Substitutions in a minibinder against a Bacillales spore coat protein

The target is a spore coat protein from Bacillales, or possibly one domain of it: MKNCCICEEMKVLWKEQKMLAEFCKGFRFVHLPKMKDTIPFMLQSSDEHVPFTAIIDGGTTSYFRLEKLDDNCRAQLTLLKPIDFKGRLAVTPEDLYALKKTSLCIHVEICSFCAITPLSIDLIDRPLPIIESKM

The starting minibinder is: NPLLFDPNDPNIFLPLKKQIAAYLGAFLAEEKAEIARKLASGEITRRQARQERRVLRRYQRWLRRYEAEVAAQ

Modelled complex:
């Protein structure tokens, strides 16, 4: 089992995400909005402190969901699509309003990164603002 | 990332855990209120409401333990 500081941090995130998933199962009797089961996060490269970036349809993303984590700290990540307040692909971090799961996955070695930055769970499927026209 | 990060916090996951606890607490409160509304409207029976409240209380007890663990960090 590979022991590095960032692997232990990823295990903490993994445990918290699994706990959210268990709560989601418990609320199937009487429900309001669908409960979120995703903790979004970013990764930063070891020697540059630059956000790790992957290609998606129409652009790039630096935002991920942990799908699997093995005993050697290799992870399967789902790519999250960054959305601005108008529902378009967010190009910069300042434009980030919401995150949506994609069907795209990548595999990474967690110990090759220097930092994990957890993000707010409120970003997941955050509803777009409604602009009401009342003439 | 300014959304969750407090640079003076020695535990980088503590803000996340606090957000999760608050999120779950709000969700449990909404479920409790929805059960009461559906019972009052006749959409569910007293037996159905009792069954759902029993499940809800189990999750509320679990959440209180989680909150205590977070507060101890």

All structures and binding outcomes here are computed predictions, with no laboratory measurement behind them.

The first design makes Ile20Ala in binder helix 1, where isoleucine only grazes target Glu16, Met19, Leu20, Ile39 and Ile121. For predicted binding, the substitution is strongly detrimental, and no reliable complex emerges. Isoleucine probably fills hydrophobic space that alanine leaves empty. The starting design remains the running best.

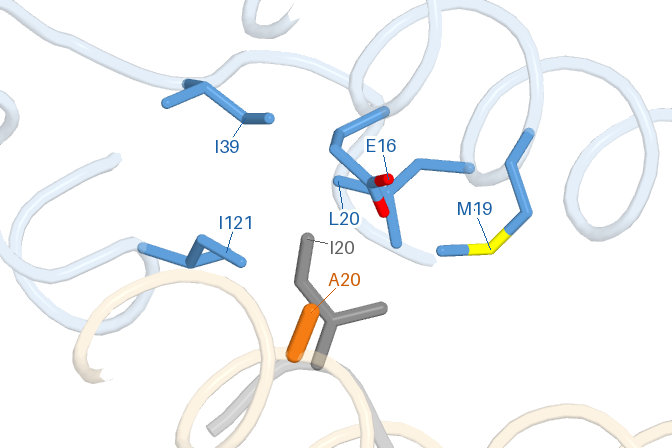
Ile20Ala, with the old side chain gray, the new one orange, and target Glu16, Met19, Leu20, Ile39 and Ile121 blue. These views use one predicted model apiece and draw its polar contacts as dashes; the text follows the consensus of the predictions, so the two can differ.

Tyr66Trp, in helix 2, replaces a tyrosine that hydrogen-bonds to target Glu16 and rests against it and Met19. It greatly weakens modelled binding and is dropped. Tryptophan keeps only the Met19 contact, suggesting that a larger ring cannot make up for the hydroxyl's bond.

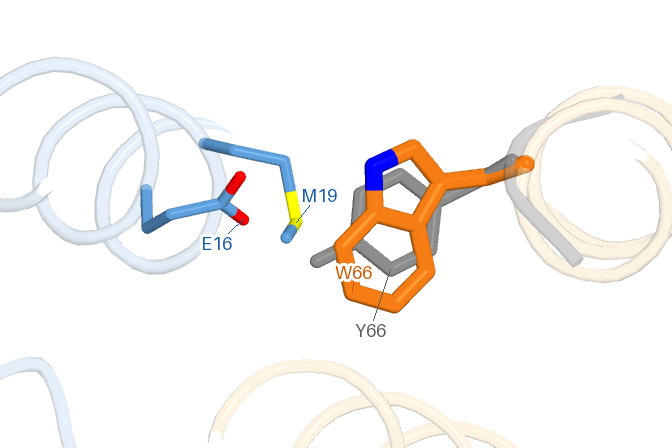
Tyr66Trp with target Glu16 and Met19.

Ile12Tyr changes a binder loop residue that touches target Glu9. It appears to compromise predicted binding, so isoleucine stays. Tyrosine retains Glu9 and adds a hydrogen bond to the backbone of target Ile116, so the contacts do not explain the loss.

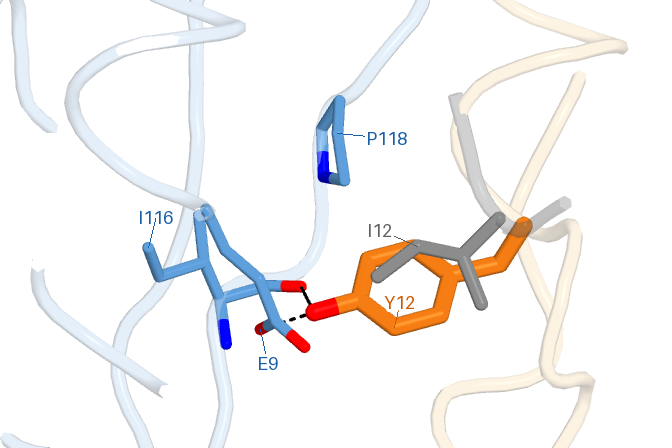
Ile12Tyr with target Glu9, Ile116 and Pro118.

Gln19Asn shortens a helix 1 side chain that hydrogen-bonds to target Ser120, Asp122 and the Ile121 backbone. The variant is predicted to bind better and becomes the running best. Asparagine keeps these bonds, while binder Leu3 gains target Ser120 and Arg126. A shorter amide may give up less freedom in forming the same network.

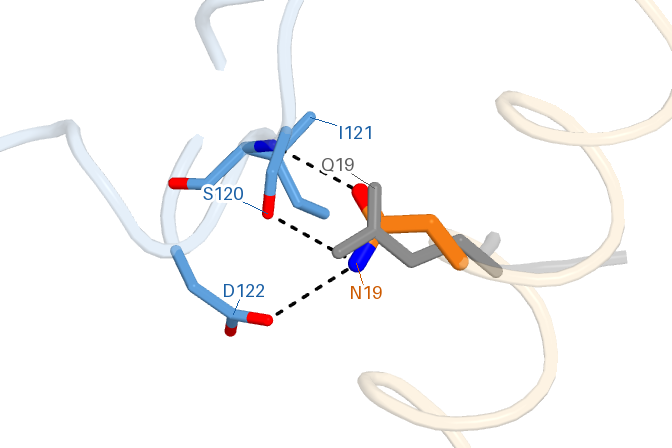
Gln19Asn with target Ser120, Ile121 and Asp122.

The next design combines Phe5His and Tyr23Pro. The loop phenylalanine lies on target Pro118, Leu119 and Ser120, and the helix 1 tyrosine meets target Met35, Lys36 and Ile121, bonding to the Lys36 backbone. The pair is highly detrimental to computed binding, yields no dependable arrangement, and is discarded. Proline may disrupt the helix and histidine may suit the nonpolar patch poorly, but their effects cannot be separated.

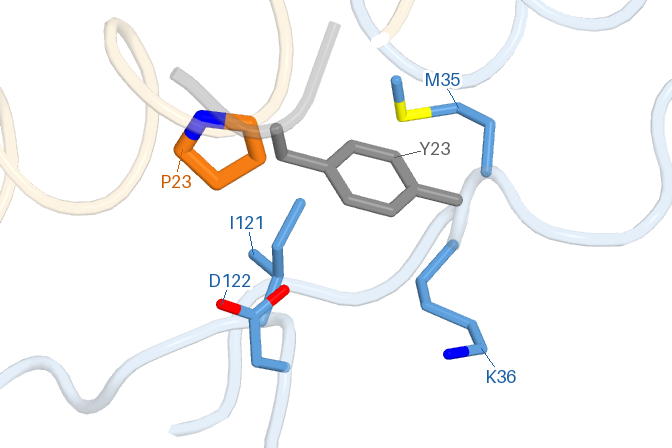
Tyr23Pro with target Met35, Lys36, Ile121 and Asp122.

Lys38Glu reverses the charge of a helix 1 residue hydrogen-bonded to target His31. It leaves predicted binding about as it is, and lysine stays. Glutamate hardly reaches His31, which suggests that the bond contributes little.

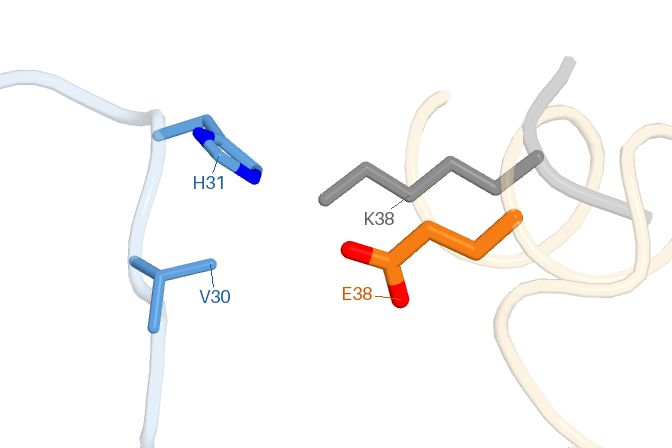
Lys38Glu with target Val30 and His31.

Glu34Asp shortens another helix 1 neighbour of target His31. It appears neutral in the prediction and is not kept. Aspartate just brushes target Leu32, and binder Lys38 loses its His31 bond, again implying that this polar contact is dispensable.

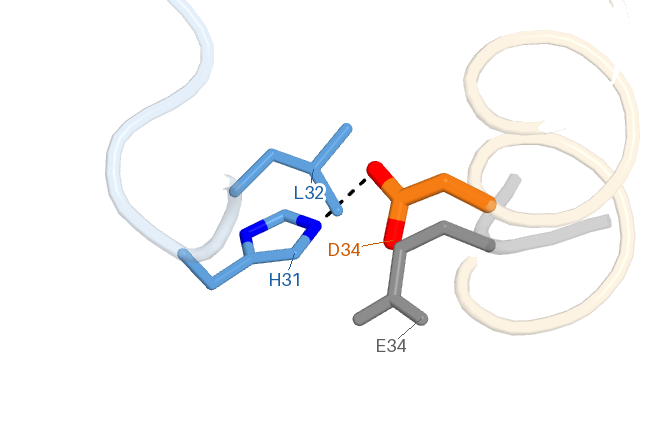
Glu34Asp with target His31 and Leu32.

Trp62Arg replaces a helix 2 ring lying against target Met19 and Phe23. The variant binds better in the model, and Arg62 joins Asn19 in the running best. Arginine still touches target Phe23 and now bonds to its backbone, while contacts elsewhere shift. Its long stem and charged tip may suit a site offering both nonpolar surface and a backbone oxygen.

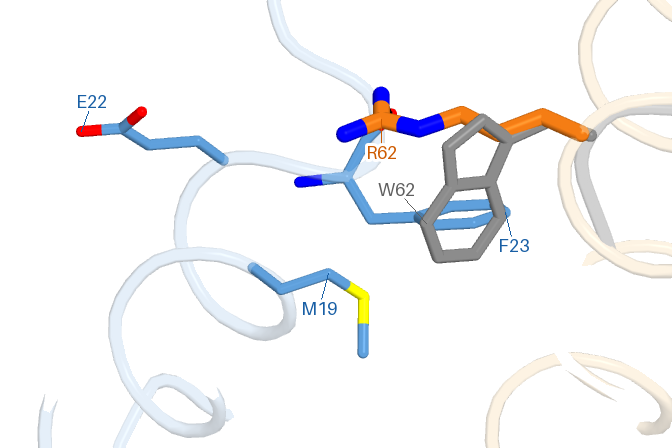
Trp62Arg with target Met19, Glu22 and Phe23.

Glu31Val and Glu52Leu come together. In helix 1, Glu31 touches target Val30 and Leu32 and bonds to the His31 and Leu32 backbone; in helix 2, Glu52 touches target Phe29. As far as predicted binding goes, the pair is neutral, and the running best is unchanged. Valine meets target Phe27 and Leu32, and leucine meets Phe29 and Val30. The added hydrophobic contact may just offset the lost hydrogen bonds.

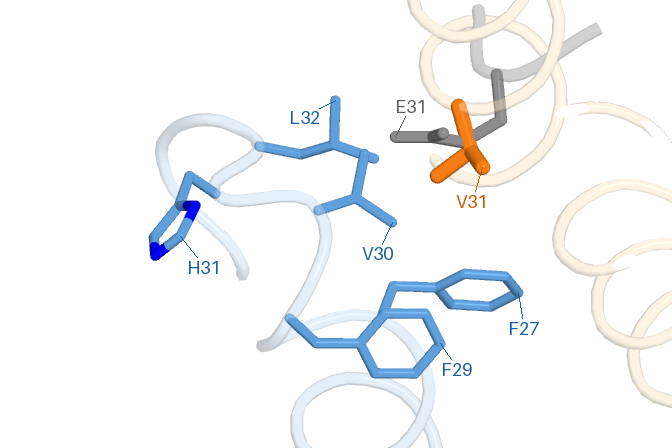
Glu31Val with target Phe27, Phe29, Val30, His31 and Leu32.

Ile12Leu and Ile20Ser alter the loop residue on target Glu9 and Pro118 and the helix residue on target Ile121. Together they sharply weaken computed binding and are dropped. Leucine keeps only Glu9, and serine trades Ile121 for a hydrogen bond to target Glu16. As with alanine, lost nonpolar bulk at position 20 is a plausible cause, though Ile12Leu may contribute.

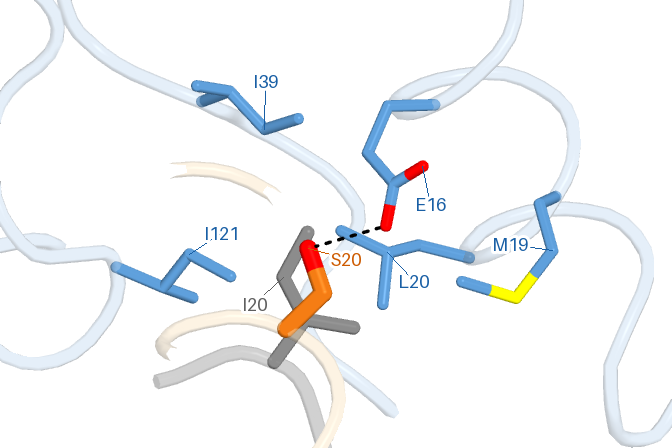
Ile20Ser with target Glu16, Met19, Leu20, Ile39 and Ile121.

Tyr59Phe removes the hydroxyl from a helix 2 residue that contacts target Phe23, Cys24 and Phe27 and bonds to the Lys25 backbone. In the model it appears neutral, and it is not adopted here. Phenylalanine sits against target Phe23, Phe27 and Met35, so the ring seems to matter more than the hydrogen bond.

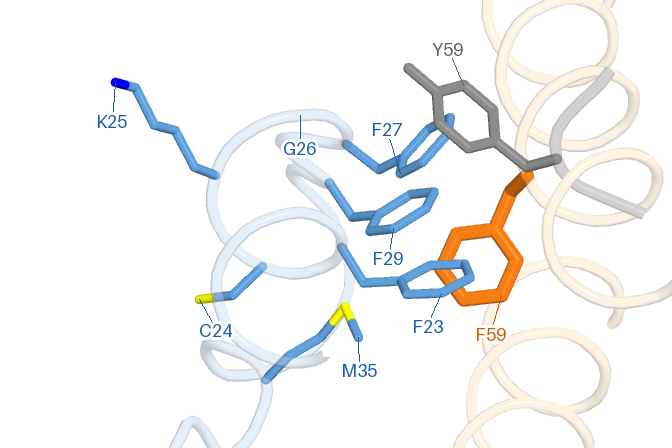
Tyr59Phe with target Phe23, Cys24, Lys25, Phe27 and Met35.

Phe13Met replaces a helix 1 ring nestled among target Glu9, Val12, Leu13 and Pro118. The variant is expected to bind worse and is set aside. Methionine loses Leu13 and Pro118, probably because a narrow, flexible chain cannot span the patch as a ring does.

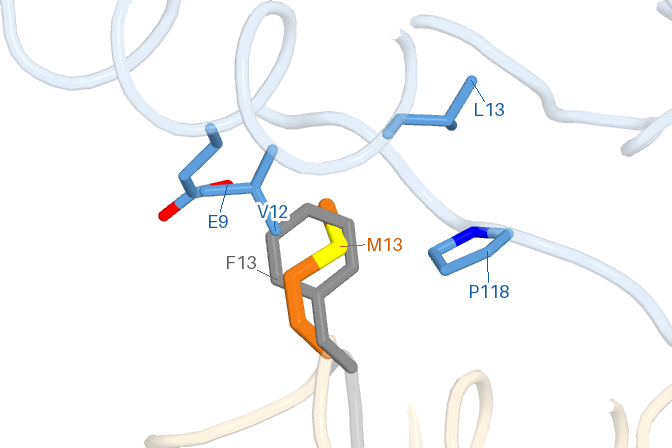
Phe13Met with target Glu9, Val12, Leu13 and Pro118.

Another design pairs Glu31Val with Tyr59Phe, replacing side chains bonded to the target backbone at His31 and Leu32 and at Lys25, respectively. For predicted binding, the combination is beneficial, and both enter the running best. Val31 touches target Phe27 and Leu32, while Phe59 touches target Glu22, Phe23, Gly26 and Phe27. The binder's own Phe27 also gains both of those target phenylalanines. Tyr59Phe is neutral alone, as is Glu31Val alongside Glu52Leu, so the gain may come from a hydrophobic cluster that they complete together.

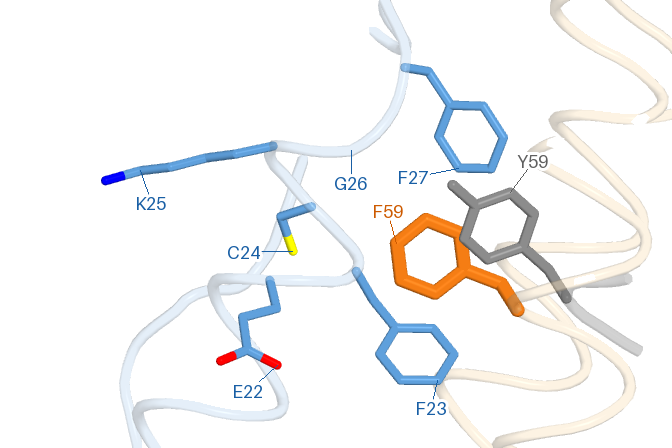
Tyr59Phe with target Glu22 through Phe27.

Ile12Met and Leu28Phe change the loop contact with target Pro118 and a helix 1 contact with target Phe23 and Phe27. They weaken modelled binding and are not kept. Methionine adds target Thr117, but Phe28 loses target Phe27, and binder Phe27 loses both target rings. Crowding of the cluster is possible, although neither substitution is tested alone.

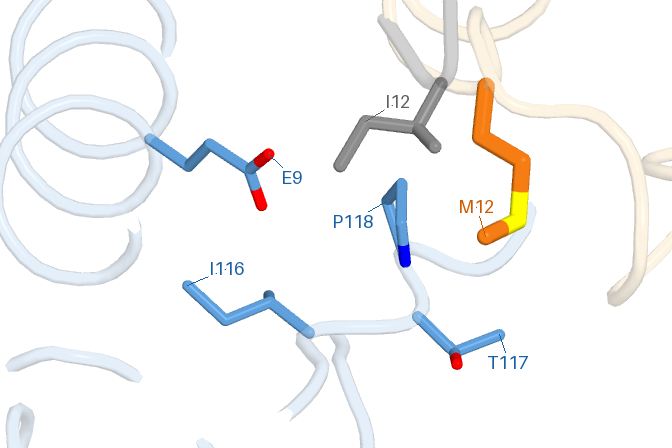
Ile12Met with target Glu9, Ile116, Thr117 and Pro118.

Tyr23Trp enlarges the helix 1 ring that touches target Leu20, Lys36 and Ile121 and bonds to the Lys36 backbone. It appears to make little difference to computed binding, so tyrosine stays. Tryptophan keeps those neighbours and adds target Cys24, perhaps compensating for the lost bond.

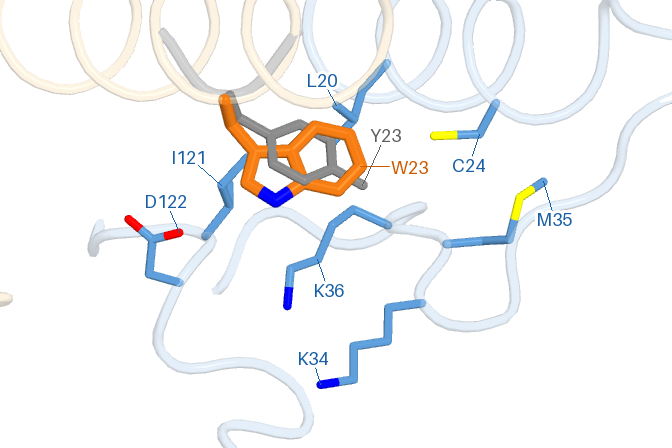
Tyr23Trp with target Leu20, Cys24, Lys36 and Ile121.

Leu24Phe changes a helix 1 residue resting on target Leu20 and Phe23. The variant is predicted to bind worse and is dropped. The ring adds target Met19 and Met35, but binder Ile20, Phe27 and Leu28 all lose contacts. The extra bulk probably displaces well-fitted neighbours.

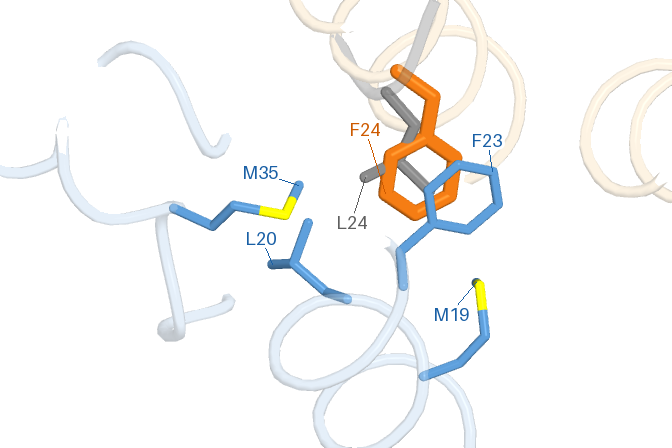
Leu24Phe with target Met19, Leu20, Phe23 and Met35.

Leu3Tyr and Lys38Leu replace a loop leucine on target Leu123 and a helix 1 lysine now bonded to the target's Phe29 backbone. In terms of predicted binding, the pair is neutral and is not retained. Tyr3 spreads over target Ser120, Asp122, Leu123 and Arg126, with a hydrogen bond between its backbone and that of Ser120. Leu38 meets target Val30, but binder Val31 loses target Leu32 and binder Ile35 loses Val30, so gains and losses may cancel.

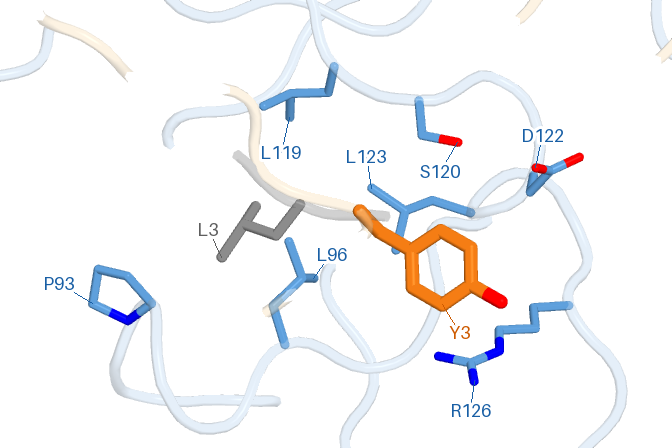
Leu3Tyr with target Ser120, Asp122, Leu123 and Arg126.

Leu3Phe and Glu34Leu change the same loop leucine and a helix 1 glutamate touching target Val30 and Leu32. They leave modelled binding much as it is, and the running best stands. Phe3 makes the same contacts as Tyr3, and Leu34 keeps the glutamate's partners. Broader contact from position 3 again seems to offer little.

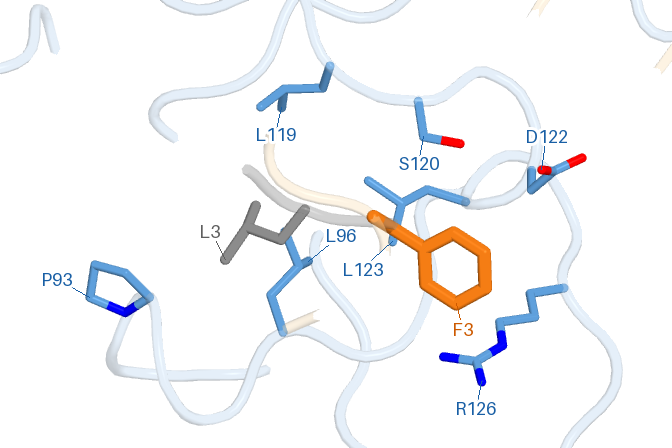
Leu3Phe with target Ser120, Asp122, Leu123 and Arg126.

Ile12Tyr and Phe59Tyr alter the loop residue on target Pro118 and the helix 2 ring on target Glu22, Phe23, Gly26 and Phe27. The pair appears to compromise predicted binding and is discarded. Tyr12 adds target Thr117 and Tyr59 regains the bond to the target's Lys25 backbone, but binder Phe27 loses both target phenylalanines. Either substitution could be responsible, since Ile12Tyr is unfavorable in an earlier design and Phe59Tyr undoes part of a favorable pair.

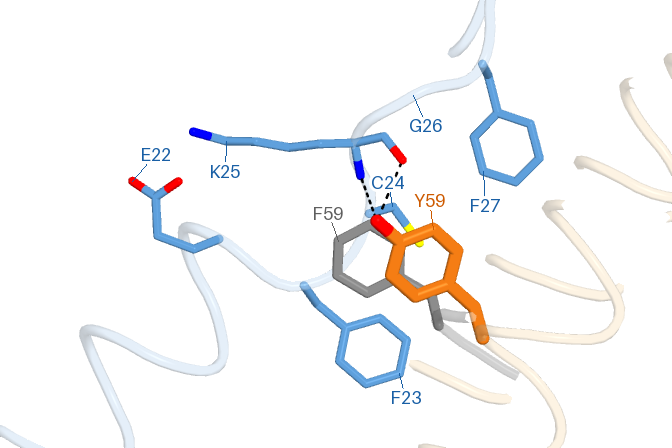
Phe59Tyr with target Glu22 through Phe27.

The overall best design carries Gln19Asn, Glu31Val, Tyr59Phe and Trp62Arg, and is predicted to bind far better than the start, with a confidently modelled interface: NPLLFDPNDPNIFLPLKKNIAAYLGAFLAEVKAEIARKLASGEITRRQARQERRVLRRFQRRLRRYEAEVAAQ

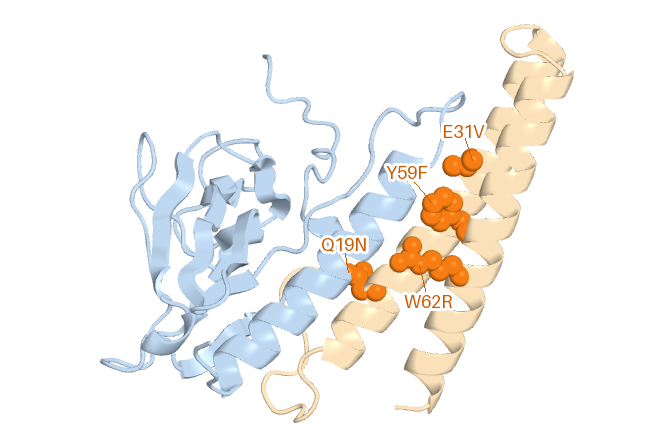
The final complex, with the target pale blue, the binder pale orange, and side chains that differ from the start as orange spheres.

Against this target, the predictions favor a closely fitted hydrophobic face along binder helix 1. That means phenylalanine at 13 to reach target Leu13 and Pro118, isoleucine at 20 against target Ile39 and Ile121, tyrosine or tryptophan at 23, and leucine at 24. Around target Phe23 and Phe27, they favor a nonpolar cluster of binder Phe27, Leu28, Val31 and Phe59, with the last two introduced together.

The favored polar residues have specific partners. Binder Asn19 bonds to target Ser120, Asp122 and the Ile121 backbone, binder Tyr66 bonds to target Glu16, and binder Arg62 forms a salt bridge with target Glu22 in the final model. Binder positions 3, 34 and 38 tolerate the substitutions tried without evident gain.

The predictions argue against shrinking binder Ile20, removing the ring at 13, or enlarging residues 24 and 66. Every design that replaces Ile12 fares worse, and proline at 23, histidine at 5 and phenylalanine at 28 are suspect, though each is seen only in a pair. Extra contacts alone do not ensure better predicted binding, so a new side chain is best judged along with what its neighbours gain or lose.